The target was transcription elongation factor GreA from a Porticoccaceae bacterium.

Target sequence: MTTYITSQGAANLKKELEFLWSEERPKIVDNVHEAAKNGDRSENGDYIYGKRKLREIDRRIRYITKQLATIQVVRKKPTDRNRIYFSAFVKLRNMENEKIMTFRLVGIDETNPEKRWINFESPLSKSLLGKSASDIIELTTANTVTHYEILEVWY

Starting nanobody, numbered sequentially along the chain: QVQLVESGGGLVQAGGSLRLSCAASGFTSIIIEMAWYRQAPGKEREWVAAINFPVDSIRYADSVKGRFTISRDNAKNTVYLQMNSLKPEDTAVYYCNVAAFTDGGEISEYWGQGTQVTVSA

Nothing was tested at the bench, and all structures and effects on binding were computational predictions.

The first variant was I32L+E33L+E106D. In CDR1, I32 and E33 had rested against target W21, with E33 also hydrogen-bonded to it, while E106 in CDR3 had no consistent contact. The combination was predicted to hurt binding severely, and no reliable complex emerged. Leucine cannot reproduce the glutamate's hydrogen bond, which may have contributed.

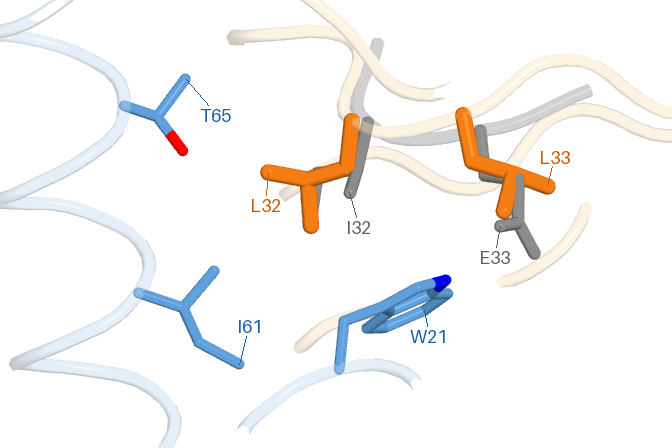
I32L+E33L near target W21, I61 and T65, with old side chains in gray, new ones in orange and target residues in blue. In every panel, a dashed line is a polar contact in that particular model; only those that persist from model to model count as bonds in the text.

V55E+E106T changed the same CDR3 position and a CDR2 valine lying against target K14, L17 and E18. Carrying both, the binder was expected to attach far less firmly and could not be placed with confidence. A carboxylate beside the target's hydrophobic L17 and acidic E18 was a plausible cause.

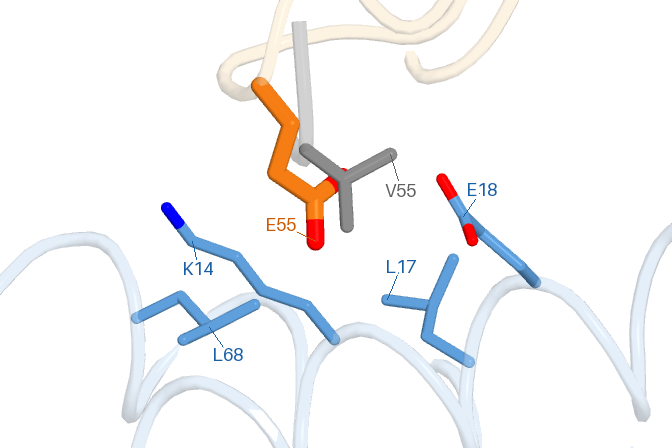
V55E, overlaid on the parent pose, with target K14, L17, E18 and L68.

E33S+A99L altered two residues that touched target W21, from CDR1 and CDR3 respectively. If these replacements were made, binding would probably be badly compromised. No dependable pose was found. Serine may have been too short to reach the tryptophan, or leucine too large for the alanine's space.

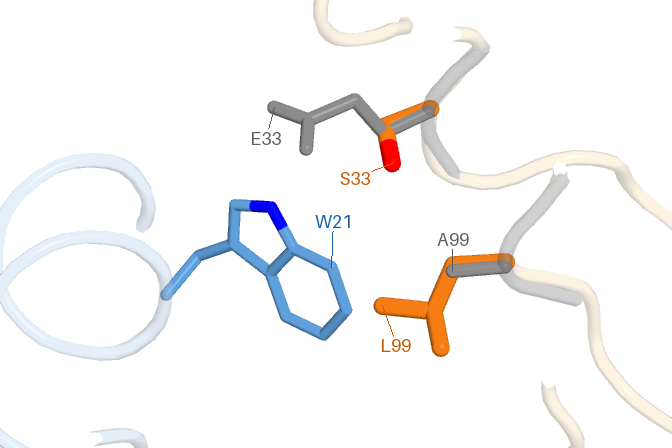
E33S+A99L, overlaid on the parent pose, with target W21.

In I30L+G105D+I107F, the original I30 (CDR1) touched target T65, G105 (CDR3) grazed target R62, and I107 (CDR3) lay across target W21, R25, D58 and I61. This set tended to worsen predicted binding. L30 met target K66 instead, and D105 formed a salt bridge with R62, but F107 retained only W21 and R25. Poorer fit of the rigid ring may have outweighed the gains.

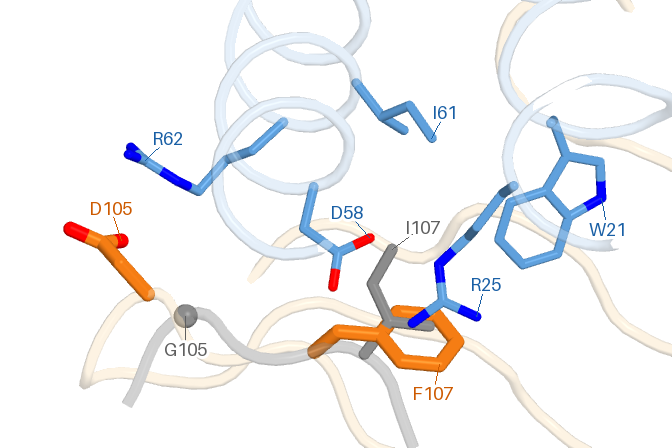
G105D+I107F with target W21, R25, D58, I61 and R62.

S57Y+G105Q enlarged S57 in CDR2 and G105, which had only brushed target E18 and R62, respectively. After these replacements, computed affinity was much lower. Without a credible pose, crowding at either site remained a conjecture.

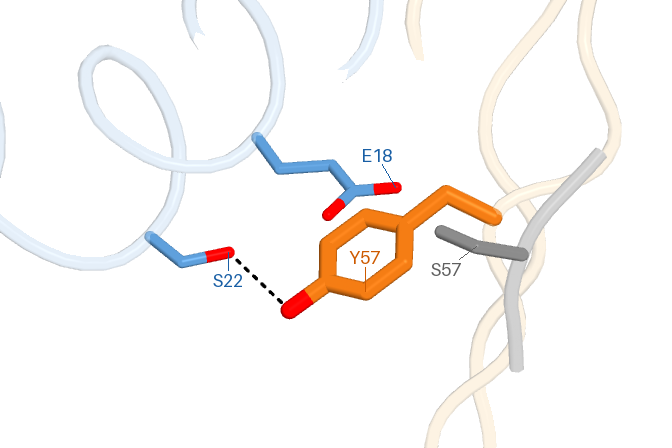
S57Y with target E18 and S22.

I32L alone changed the branching of a side chain resting on target W21. The variant was judged a probable better binder and became the parent sequence. L32 kept W21 and also reached target I61, while binder I107 gained a backbone hydrogen bond to target D58. Leucine apparently fitted this hydrophobic patch better, implicating E33L, E106D or their combination with I32L in the first result.

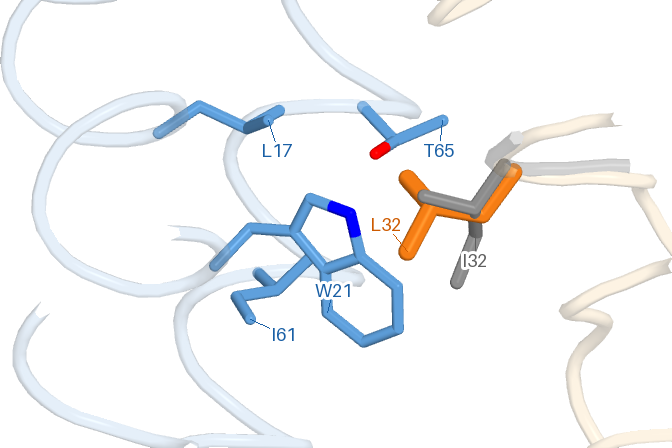
I32L with target L17, W21, I61 and T65.

F101Y added a hydroxyl to a CDR3 ring set against target I61 and R62. The replacement was predicted to hurt binding greatly, leaving no trustworthy pose. The site may have lacked room for a longer ring substituent.

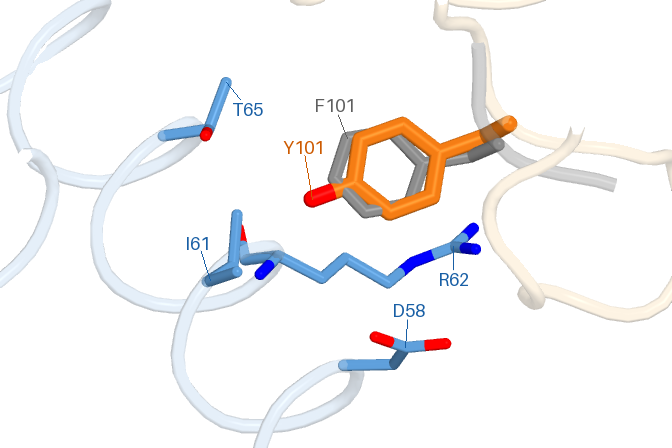
F101Y with target D58, I61, R62 and T65.

V55I+D56S+S57R spanned part of CDR2, where V55 touched target K14, L17 and E18, D56 had no regular partner, and S57 now hydrogen-bonded to E18. Carrying these replacements, the binder was expected to attach about as firmly, so the parent sequence was retained. I55 preserved the valine's contacts, S56 stayed unengaged, and R57 formed a salt bridge with E18, perhaps merely exchanging one polar interaction for another.

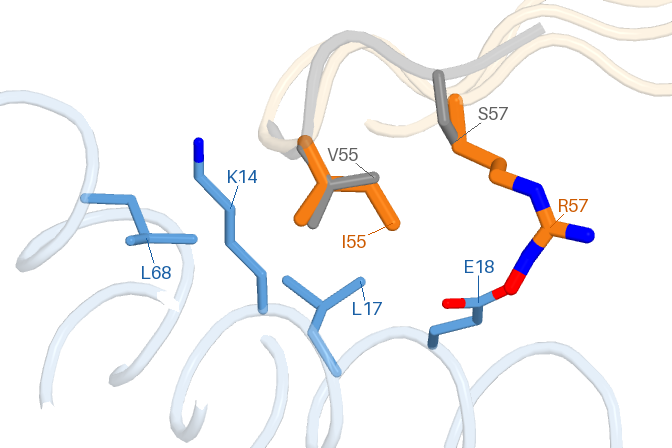
V55I+S57R with target K14, L17, E18 and L68.

S57A+A99D+G105A replaced the serine bonded to target E18, the alanine against target W21 and a glycine skimming target D58 and R62. If this set were introduced, binding would probably be compromised. A57 lost the hydrogen bond, D99 put a charge against the tryptophan, and A105 made only glancing contacts. Either of the first two could have been responsible.

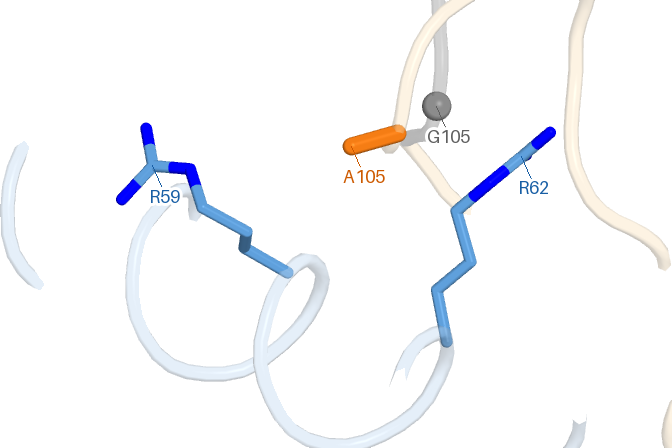
G105A with target R59 and R62.

E33N+N52L+V55I involved the glutamate bonded to target W21, a CDR2 asparagine grazing target L17 and W21, and the valine over target K14, L17 and E18. Together they tended to improve predicted binding, and the variant became the parent sequence. N33 preserved the hydrogen bond, I55 kept the valine's partners, and L52 settled against L17, E18 and W21. Binder R59 gained a hydrogen bond to target S22, although binder P54 left L17. The added hydrophobic packing at position 52 was an attractive explanation, but was not isolated.

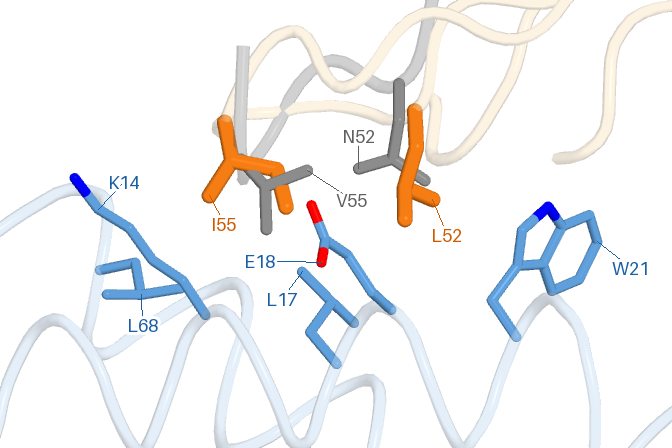
N52L+V55I with target K14, L17, E18, W21 and L68.

S57K replaced the serine that touched and hydrogen-bonded to target E18. Afterwards, computed affinity was essentially the same, and the replacement was not kept. K57 lay against E18 without a hydrogen bond or salt bridge. As with arginine, positive charge here seemed to offer no net advantage.

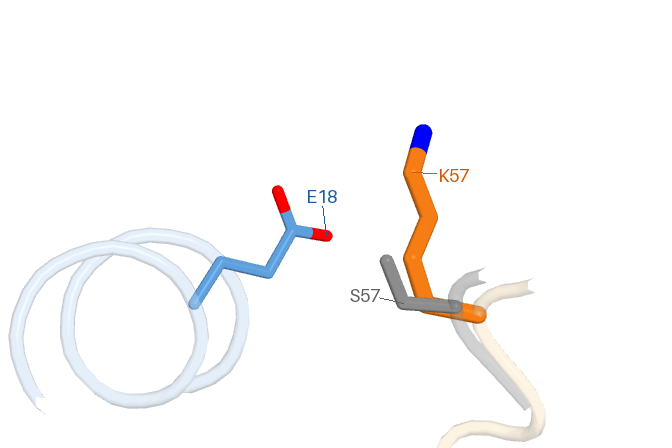
S57K with target E18.

S108A removed a hydroxyl from a CDR3 residue with no persistent target contact. It was classed as a probably neutral change and was not carried forward. A108 likewise remained off the interface, which presumably explained the result.

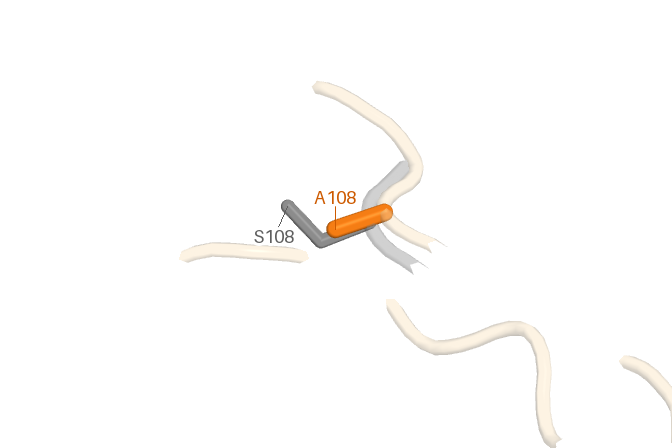
S108A, with no target residue near enough to be drawn.

L32Y+P54V changed the leucine against target W21 and I61 and a CDR2 proline against target T65 and L68. The pair was predicted to hurt binding severely, and no convincing complex was obtained. Tyrosine may have overfilled its site, or removing proline may have loosened the loop.

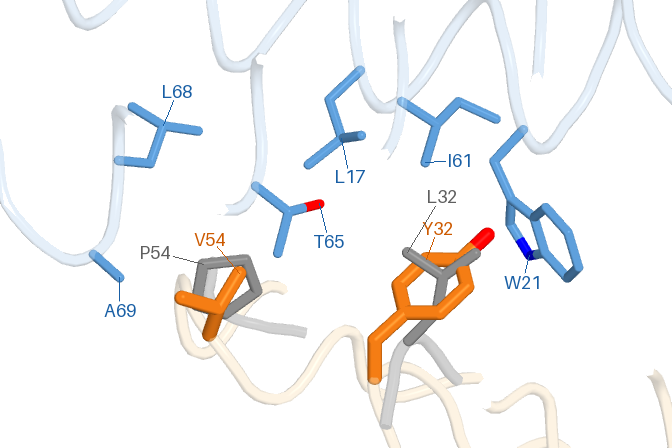
L32Y+P54V with target L17, W21, I61, T65, L68 and A69.

N33F replaced the asparagine that touched and hydrogen-bonded to target W21. Carrying it, the binder was expected to attach much less firmly. The pose changed, with F33 meeting target T65, L68 and A69 instead. A bulky ring unable to make the hydrogen bond seemed incompatible with the original arrangement.

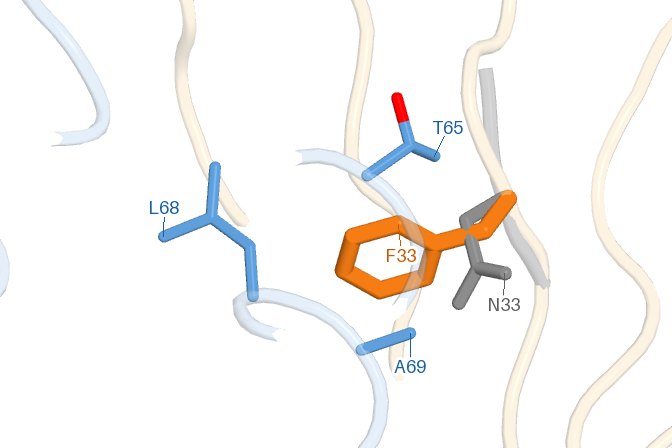
N33F with target T65, L68 and A69, the parent binder overlaid on the new pose.

In I30P+F101H, the isoleucine had been touching target K66, and the phenylalanine target I61 and R62. If both replacements were made, binding would probably be improved, and this variant became the parent sequence. H101 kept both contacts and added a hydrogen bond to the backbone of target D58, while P30 had no steady partner. Binder I107 gained a backbone hydrogen bond to target R25, and binder P54 regained target L17 as I55 lost it. Histidine may have supplied polarity without tyrosine's length, although stiffening of CDR1 by proline could also have helped.

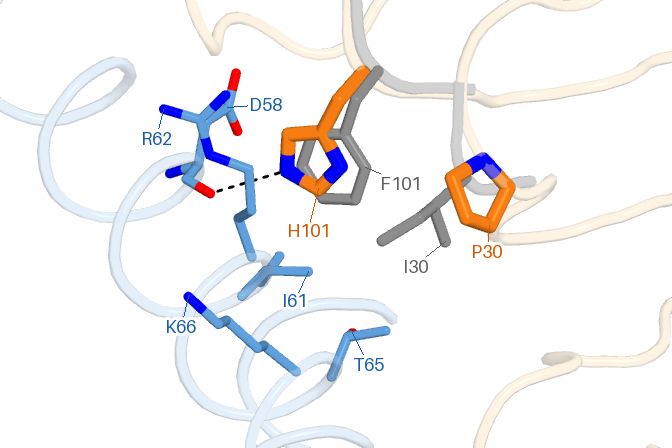
I30P+F101H with target D58, I61, R62, T65 and K66.

L32V+N33Y+P54A altered residues contacting target W21 and I61, W21 alone, and L17 and T65, respectively. The combination tended to worsen predicted binding greatly. V32 lost I61, Y33 touched W21 without a hydrogen bond, and A54 lost L17. Binder H101 also gave up its bond to target D58 and its contact with I61. Shortened side chains and a bulky ring at position 33 may have jointly disrupted the fit.

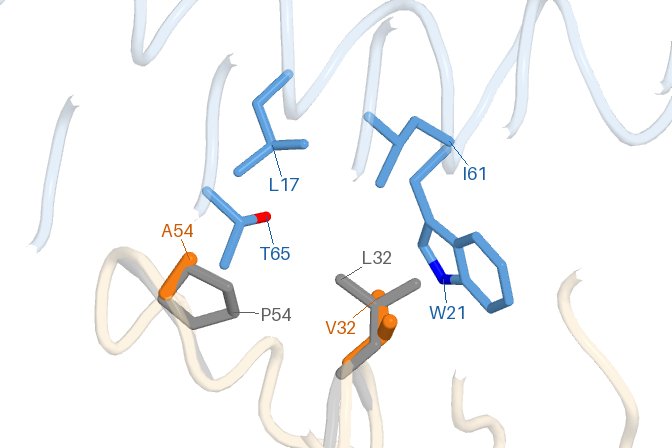
L32V+N33Y+P54A in the region of target L17, W21, I61 and T65, with L32V and P54A drawn.

I55T replaced an isoleucine that now touched only target K14. After this replacement, computed affinity was about the same, and the parent sequence stood. T55 contacted target K14, L17 and E18 and hydrogen-bonded to E18, but binder S57 lost its own bond to that glutamate, suggesting an even trade.

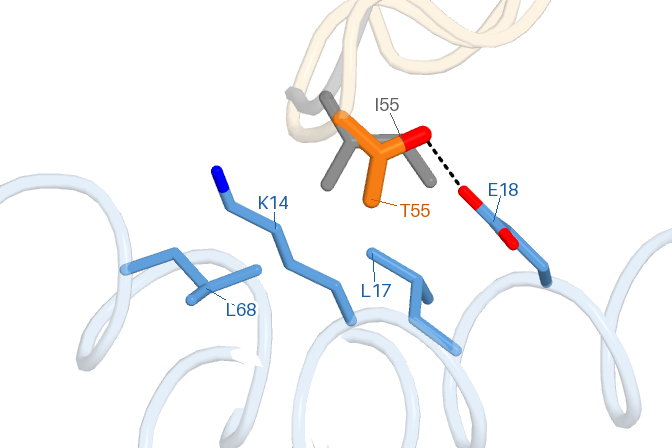
I55T with target K14, L17, E18 and L68.

The best design carried I30P+I32L+E33N+N52L+V55I+F101H. It had a confidently modelled interface and was predicted to bind far better than the starting nanobody.

Final sequence: QVQLVESGGGLVQAGGSLRLSCAASGFTSPILNMAWYRQAPGKEREWVAAILFPIDSIRYADSVKGRFTISRDNAKNTVYLQMNSLKPEDTAVYYCNVAAHTDGGEISEYWGQGTQVTVSA

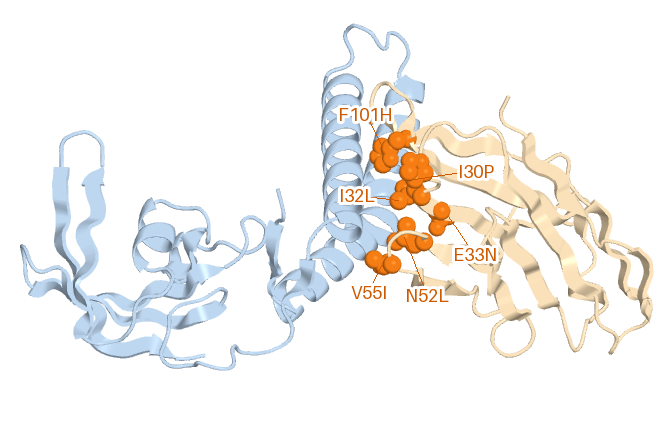
The final complex, with the target in pale blue, the binder in pale orange and side chains differing from the start as orange spheres.

Overall, the predictions favored a binder that surrounded W21 on the target's helical surface with closely fitting side chains. These were leucines at binder positions 32 and 52, alanine at 99, isoleucine at 107, and a hydrogen-bonding asparagine or glutamate at 33. Binder P54 covered target L17 and T65, while a compact ring at 101, histidine in the best design, covered target I61 and R62 and bonded to the D58 backbone. Near target K14 and E18, position 55 accepted valine, isoleucine or threonine. Binder S57 and R59 supplied polar partners for E18, and a basic residue at 57 brought no evident gain.

The clearest features to avoid were phenylalanine at binder position 33 and tyrosine at 101, each tested alone. On weaker evidence from combined replacements, the predictions also disfavored losing the hydrogen bond at 33 or the proline at 54, placing acidic residues at 55 or 99, enlarging 99, and introducing aromatic rings at 32, 57 or 107.